Substitutions in a minibinder against an Acetobacteraceae acetyltransferase

The binder covers a surface formed by the target's N-terminal strand and a neighboring helix, where exposed backbone lies beside alanines, leucines and a few charged side chains. The target is an acetyltransferase (GNAT) domain-containing protein from Acetobacteraceae, and the binder has 71 residues. All structures and binding effects here, however plausible, are computed rather than measured.

Target sequence: MTLLIRPVAETPHVPTIAAWLHAQWWAAGGYSLAQTESFLRQATGPAAPCALVAERDGLPLGTATFDTDDLPARPDLSPWLASVLVAPEARRQGIATALVAAVEELAIAQGVRRLWLFTPDQAPFYAARGWVRSGAEEYRGSPVVLMHRDFP

Starting binder: MRKGFKRLSGNEYLAYLIVDEEDDEVYALVYKFKRDKEGRFRQLNFRVYAFKASDEEDRRDMEELLEELKR

This is the structural model for those sequences.
Amino acid sequence: MTLLIRPVAETPHVPTIAAWLHAQWWAAGGYSLAQTESFLRQATGPAAPCALVAERDGLPLGTATFDTDDLPARPDLSPWLASVLVAPEARRQGIATALVAAVEELAIAQGVRRLWLFTPDQAPFYAARGWVRSGAEEYRGSPVVLMHRDFP
Amino acid sequence: MRKGFKRLSGNEYLAYLIVDEEDDEVYALVYKFKRDKEGRFRQLNFRVYAFKASDEEDRRDMEELLEELKR
Repeated sequence: MTLLIRPVAETPHVPTIAAWLHAQWWAAGGYSLAQTESFLRQATGPAAPCALVAERDGLPLGTATFDTDDLPARPDLSPWLASVLVAPEARRQGIATALVAAVEELAIAQGVRRLWLFTPDQAPFYAARGWVRSGAEEYRGSPVVLMHRDFP
Repeated sequence: MRKGFKRLSGNEYLAYLIVDEEDDEVYALVYKFKRDKEGRFRQLNFRVYAFKASDEEDRRDMEELLEELKR
């Protein structure tokens, strides 16, 4: 199963990925679908922001973003692994792992020494992957775990 | 170690790096660059291909990609 990961802006999948992200997070943040699509079309990398799509046989299966900002409570931290999401029908196939790896490699290529993420419930997944718990934070009134990964 | 750097045509270049992970995962990172008149490189795009080392079709696809990258 060969998976291709590249900036979503280079693909016909911006509308699909925008709908996923909008439904999952951006609508609750007060953003329109059009604003979500605009971000994806502009997040072309290789420096943050870079929004990626994972494809197999031309079908979009997941997304992740290398971003300059993420957790509103911590504007002092940058850059971020953000917006990791896999289509329900494509889960448990290693797609999230591959997307995370792609963002990590992009960050390394850009000279990033420390990459951040926050997650309400996926800390074990990231810990198994070498991410380190950095503290407890709050996002939209709910607890989240802040994590980081260092690169040489 | 599997990596390379080559000229595609004109002022365009390609670099690749194969990263073997211990958990049956292999990634091919492929970058394309453009060289300006002053000799500086600007990255144009990149691709990441993910393979399962234990999967026969993936191994065949990886070998085909490597042959194309080395050509």

At the start, the binder's fourth strand pairs with the target strand through backbone hydrogen bonds from V48 to target I5 and from A50 to target L3. Its third strand lays Y27, L29 and Y31 against the target helix. Each step alters the working design, meaning the best one so far. Substitutions are always in the binder, and target residues are marked as such.

Step 1 evaluates F to L at position 51, and the predicted effect on binding is strongly unfavorable. F51, on the fourth strand, rests against target T2, whereas the variant cannot be placed reliably on the target. A broad ring may cover this threonine in a way that leucine cannot. The starting design stays.

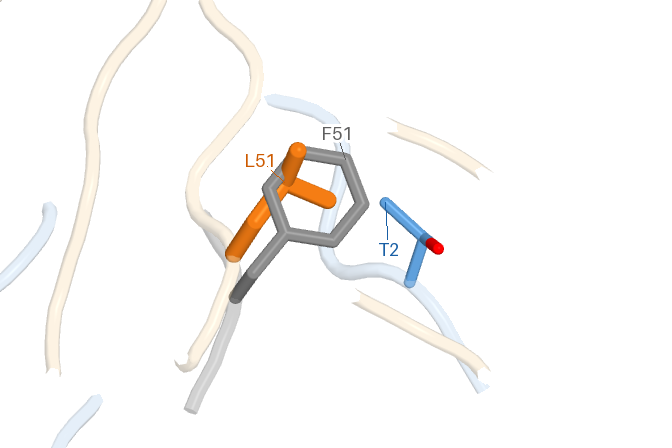
F to L at position 51 beside target T2, with the old side chain gray, the new one orange and target residues blue. Dashes in these pictures mark polar contacts in a single prediction; the text goes by what most predictions agree on, which may be fewer bonds.

In step 2, with V to A at position 48, predicted affinity sinks far below that of the working design. Besides its backbone pairing, V48 touches target A102, and the variant has no dependable bound structure. Alanine can make the same backbone bonds, so lost side-chain packing is the likelier cost in this sequence. Valine stays.

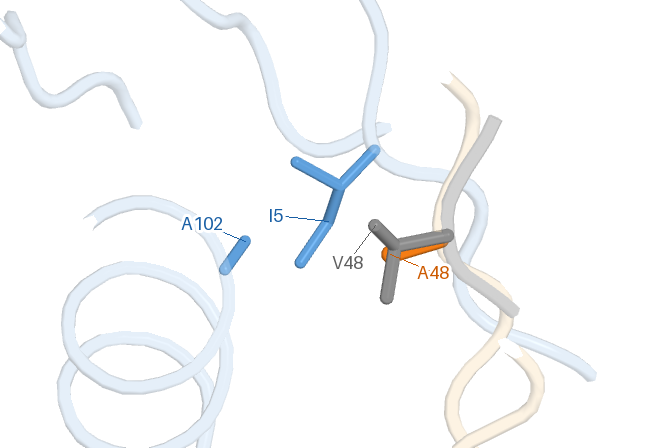
V to A at position 48, with target I5 and A102.

Step 3 combines V to Y at position 19 with R to N at position 47, and the computed effect on binding is strongly negative. V19 has no lasting target contact, but R47 lies against target L4 and R6 and forms a salt bridge with target E10. No convincing complex emerges. Short, neutral asparagine would forfeit that bridge, though either substitution could be responsible.

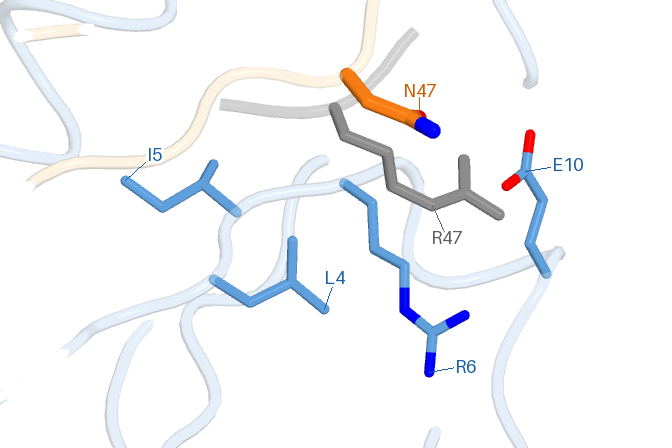
R to N at position 47, overlaid on the earlier design's pose, with target L4, I5, R6 and E10.

In step 4, with Y to R at position 27 and F to L at position 51, the binder's modelled hold loosens greatly. Y27 covers target A98 and A101, a small nonpolar patch that seems ill suited to a charge. The variant's placement is uncertain, however, and L51 already fares badly alone, so the arginine's share is unknown.

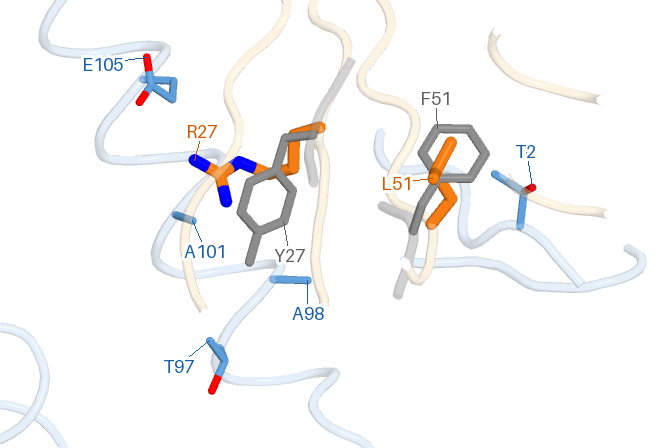
Y to R at position 27 and F to L at position 51, with target T2, T97, A98, A101 and E105.

Step 5, L to M at position 29 with D to T at position 58, appears to impair predicted binding severely. L29 leans on target E105, while D58, in the binder's helix, only grazes target M1 and T2. Flexible methionine might pack less firmly, but without a trustworthy complex the contacts cannot settle the cause.

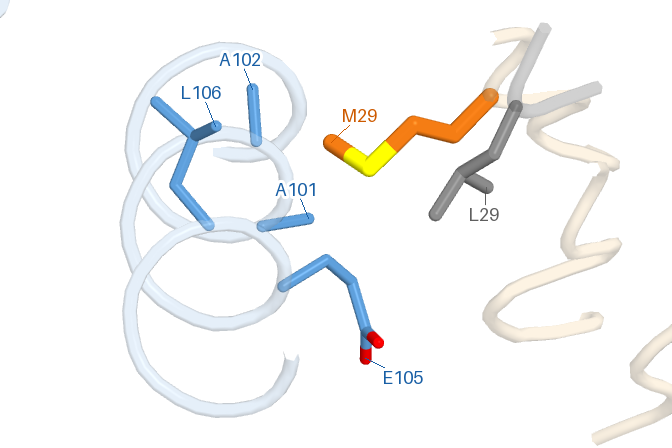
L to M at position 29, with target A101, A102, E105 and L106.

For step 6, modelling R to M at position 47 with K to L at position 52 suggests much poorer binding. K52 makes no persistent target contact, and the variant finds no clear binding position. Methionine keeps a long chain and removes the like charge near target R6, but cannot pair with target E10. That attraction may outweigh the repulsion, although neither substitution is tested alone.

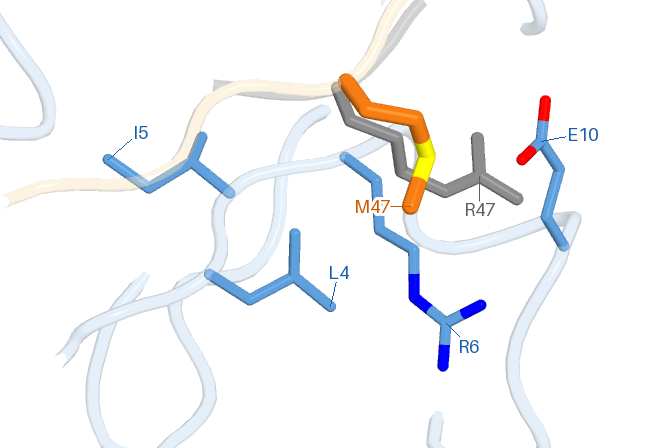
R to M at position 47, overlaid on the earlier design's pose, with target L4, I5, R6 and E10.

Step 7 evaluates L to K at position 17 with L to F at position 29, and the prediction is favorable. Where L17 has no regular contact, K17 reaches from the second strand to form a salt bridge with target E105. F29 packs against that glutamate as leucine did, Y31 gains a hydrogen bond and packing there, and F46 now touches it too. Matching its charge while surrounding its carbon chain plausibly explains the gain. Both substitutions enter the working design.

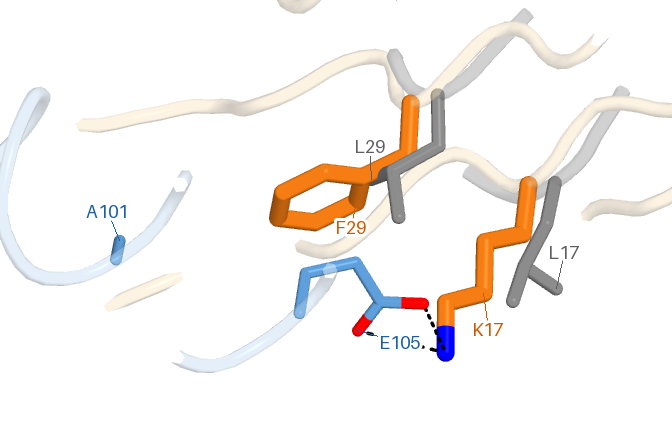
L to F at position 29 and L to K at position 17, with target A101 and E105.

In step 8, with F to Y at position 29 and A to L at position 50, predicted affinity stays about level with the working design. Y29 still meets target E105, and L50 keeps the backbone bond and packing with target L3. D58 gains a hydrogen bond to the backbone of target T2, while Y27 loses target A101. These shifts may cancel, and neither substitution is kept.

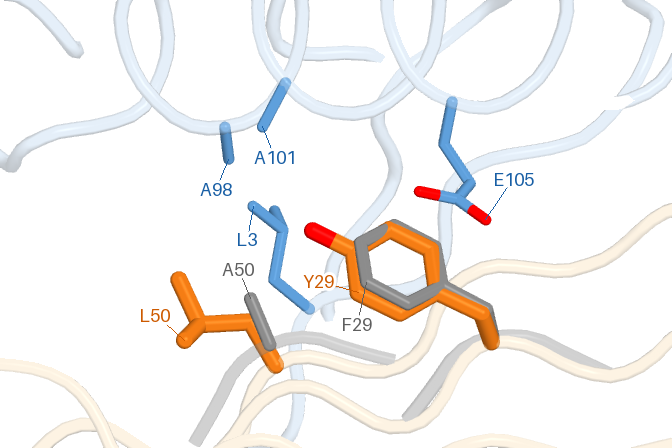
A to L at position 50 and F to Y at position 29, with target L3, A98, A101 and E105.

Step 9 makes F to H at both positions 46 and 51, and the predicted effect is strongly negative. F46 sits against target A102, E105 and L106, and F51 against target T2, but the variant yields no reliable complex. Smaller, more polar histidine probably replaces this packing poorly at one or both sites.

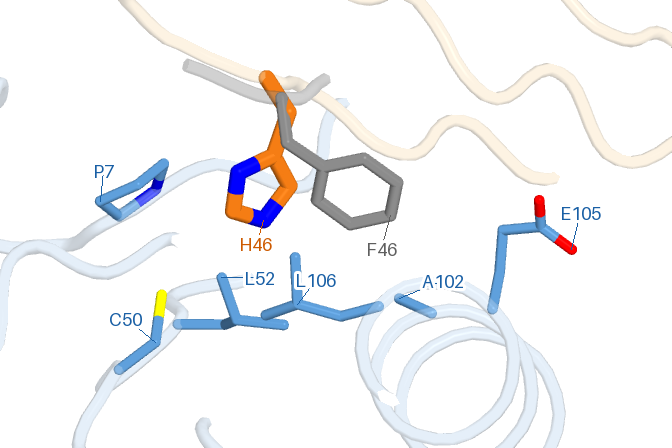
F to H at position 46, overlaid on the earlier design's pose, with target P7, C50, L52, A102, E105 and L106.

In step 10, with F to W at position 46 and D to E at position 61, the modelled hold loosens sharply. W46 keeps target A102 and L106 and trades target E105 for L52. E61 retains the hydrogen bond to target T2 and also bonds to its backbone. The contacts do not explain so large a loss, though tryptophan's bulk may strain the fit.

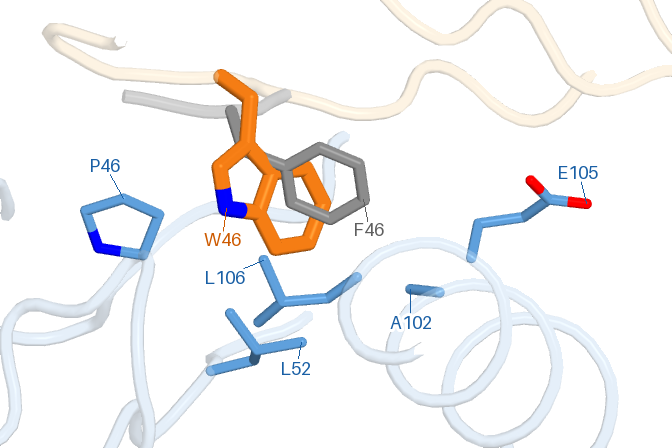
F to W at position 46, with target P46, L52, A102, E105 and L106.

Step 11, I to V at position 18 with E to R at position 67, appears to have essentially no effect on predicted binding. Neither position engages the target steadily before or after. D58 picks up a hydrogen bond to the backbone of target T2 without evident benefit, and the pair is set aside.

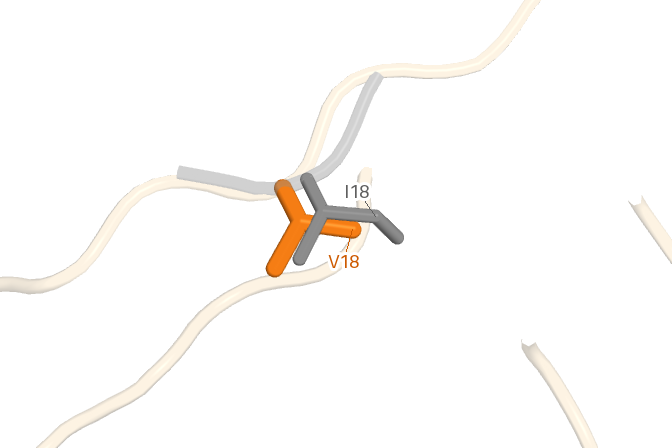
I to V at position 18, with no target residue near enough to draw.

For step 12, modelling F to Y at position 46 suggests better binding. The ring now lies against target L52 and L106, rather than target A102, E105 and L106, and forms a hydrogen bond to the backbone of target A102. Tyrosine seems to preserve hydrophobic packing while its hydroxyl finds a polar partner. This lone substitution earns the credit and joins the working design.

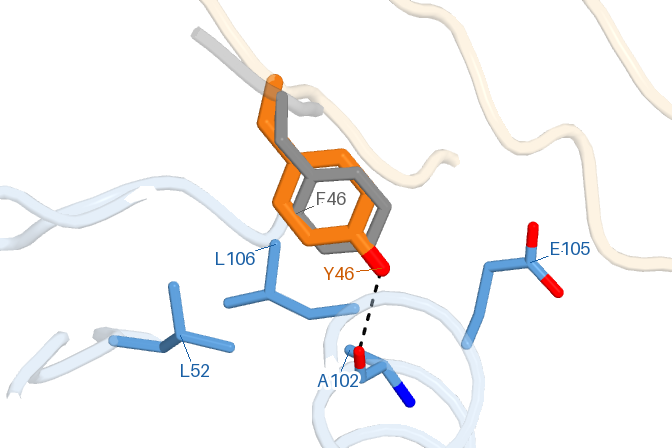
F to Y at position 46, with target L52, A102, E105 and L106.

Step 13 evaluates M to F at position 62 with K to E at position 70, and the computed call is favorable. Neither helix position has a sustained target contact before or after. D58 gains packing with target M1, while K17 loses packing with target E105, Y46 loses target L52, and D61 loses its hydrogen bond to target T2. These changes do not explain the gain, which might arise within the binder's fold. Both substitutions carry forward.

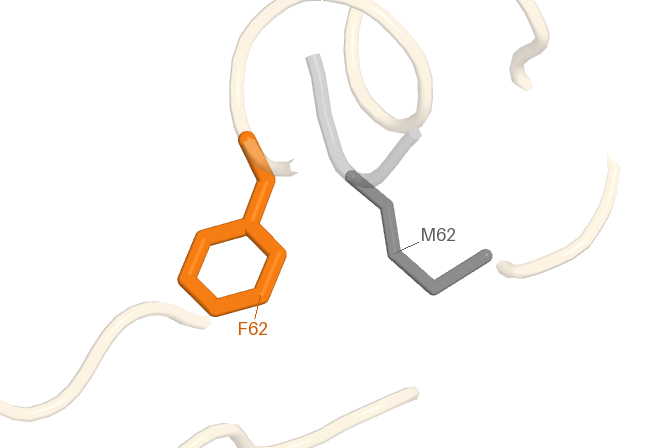
M to F at position 62, with no target residue near enough to draw.

In step 14, with F to L at position 29 and D to F at position 58, expected affinity falls far below that of the working design. F29 covers target A101 and E105, and D58 hydrogen-bonds to the backbone of target M1 and T2. The variant has no credible bound arrangement. Losing the ring, the polar side chain or both could account for this.

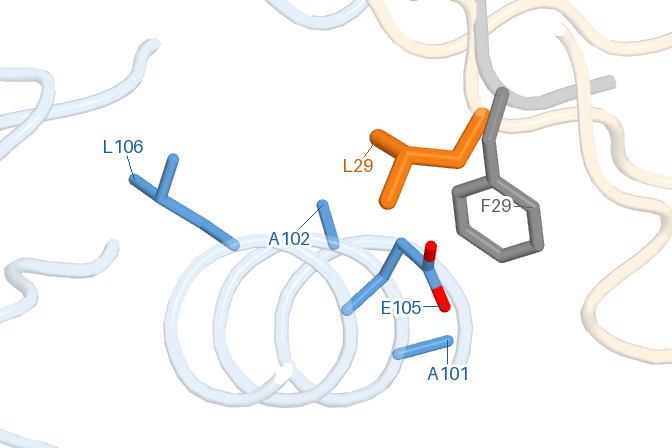
F to L at position 29, overlaid on the earlier design's pose, with target A101, A102, E105 and L106.

Step 15 pairs V to A at position 48 with D to E at position 58, and the predicted effect is positive. A48 keeps the backbone bond to target I5 and packs against that residue instead of target A102. E58 still touches target M1 and bonds through its own backbone to target T2. F29 now reaches target A102, Y46 regains target L52, and D61 meets target M1. The contrast with step 2 suggests that context matters: F29, absent then, may cover what valine vacates, or E58 may compensate. Both substitutions are kept.

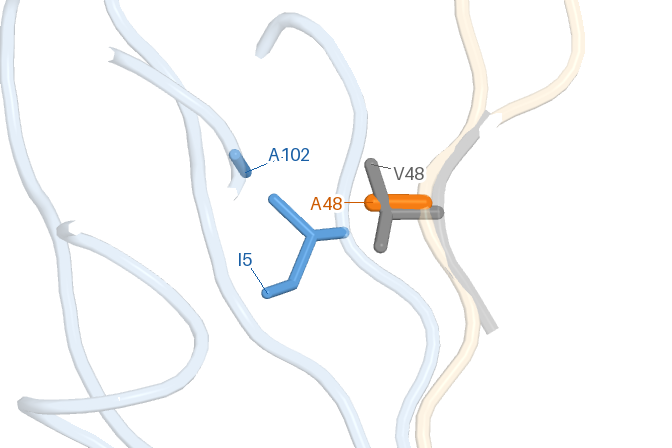
V to A at position 48, with target I5 and A102.

In step 16, with A to H at position 15 and V to K at position 19, the computed hold loosens greatly. Position 15 has no steady contact either way, while K19 adds a salt bridge to target E105. A48 loses its packing with target I5, D61 leaves target M1, and the hydrogen bonds of E58 rearrange. The new bridge may be outweighed by a disturbance of the binder's second strand, which carries both substitutions.

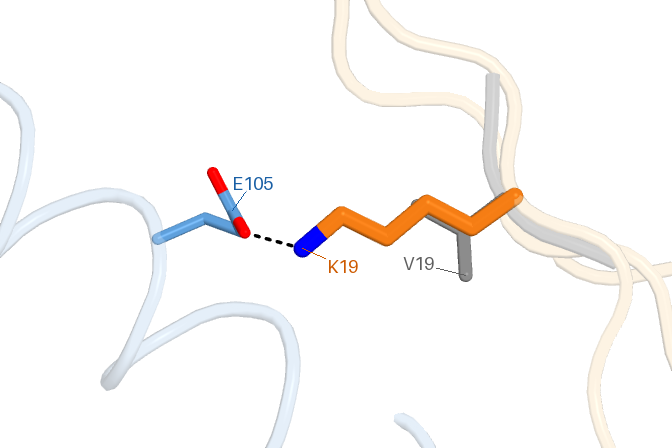
V to K at position 19, with target E105.

Step 17, G to V at position 4, appears to impair modelled binding severely. Neither residue at this first-strand position holds a target contact, yet A48, E58 and D61 shift as in step 16. The effect is presumably indirect, since branched valine needs more room and permits fewer backbone shapes than glycine. G4 stays.

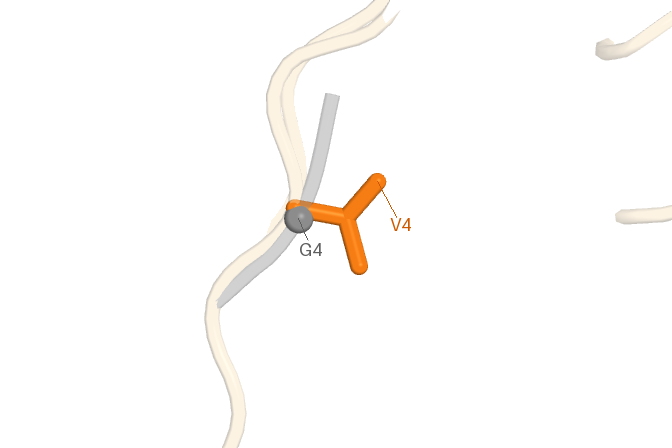
G to V at position 4, with no target residue near enough to draw.

For step 18, modelling Y to R at position 31 with R to E at position 35 suggests much poorer binding. Y31 covers target A109 and hydrogen-bonds to the backbone of target E105, and R31 exchanges both for a salt bridge to that glutamate. Packing of F29 with target A102 and of A48 with target I5 also disappears. Charge seems a poor replacement for the ring, although position 35, which lacks a stable target contact, may contribute.

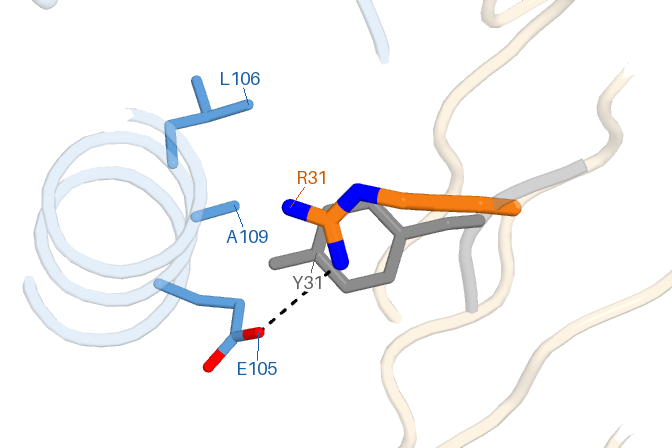
Y to R at position 31, with target E105, L106 and A109.

Step 19 evaluates Y to L at position 46 with R to Q at position 47, and the prediction is strongly unfavorable. L46 retains only target L106, giving up target L52 and both the packing and hydrogen bond at target A102. Q47 merely brushes the target, with no salt bridge to target E10. Either loss could matter, and the working design is unchanged.

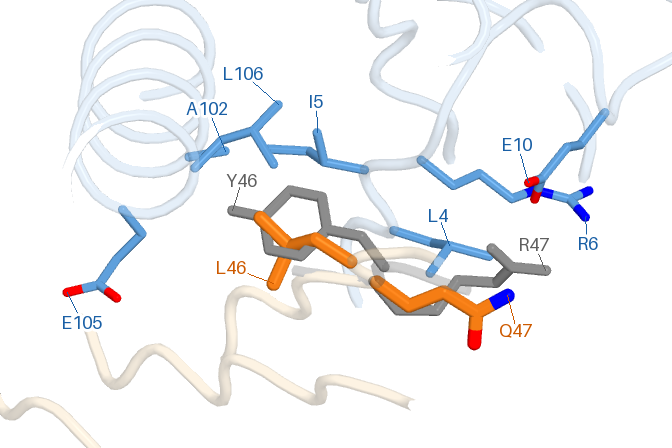
Y to L at position 46 and R to Q at position 47, with target L4, I5, R6, E10, A102, E105 and L106.

The best design overall comes from step 15 and is predicted to bind far better than the start, with a confidently modelled interface. It carries the new residues K17, F29, Y46, A48, E58, F62 and E70.

Final binder: MRKGFKRLSGNEYLAYKIVDEEDDEVYAFVYKFKRDKEGRFRQLNYRAYAFKASDEEERRDFEELLEELER

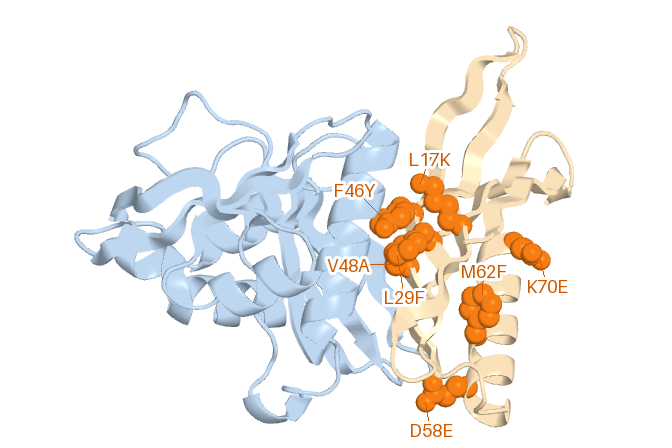
The final complex, with the target pale blue, the binder pale orange and side chains that differ from the start as orange spheres.

Against this target, the predictions favor a binder strand whose positions 48 and 50 pair with the backbone of target I5 and L3. Position 50 appears to accept alanine or leucine, while alanine at 48 depends on the surrounding sequence. Beside this pairing, they favor tyrosine at 46 for packing plus a hydrogen bond, arginine at 47 to reach target E10, and phenylalanine at 51 over target T2. In the final model, Y49 and the helix residues E58, D61, F62 and L65 complete the cover of the target's N terminus.

Over the target helix, the predictions favor aromatic rings at 27, 29 and 31 against the alanine-rich face, with lysine at 17 meeting target E105, though these preferences rest on paired substitutions. They disfavor leucine at 51, valine in place of G4, and the variants with a neutral residue at 47 or with histidine, tryptophan or leucine at 46. They also argue against adding salt bridges to target E105 when existing packing is lost in the exchange.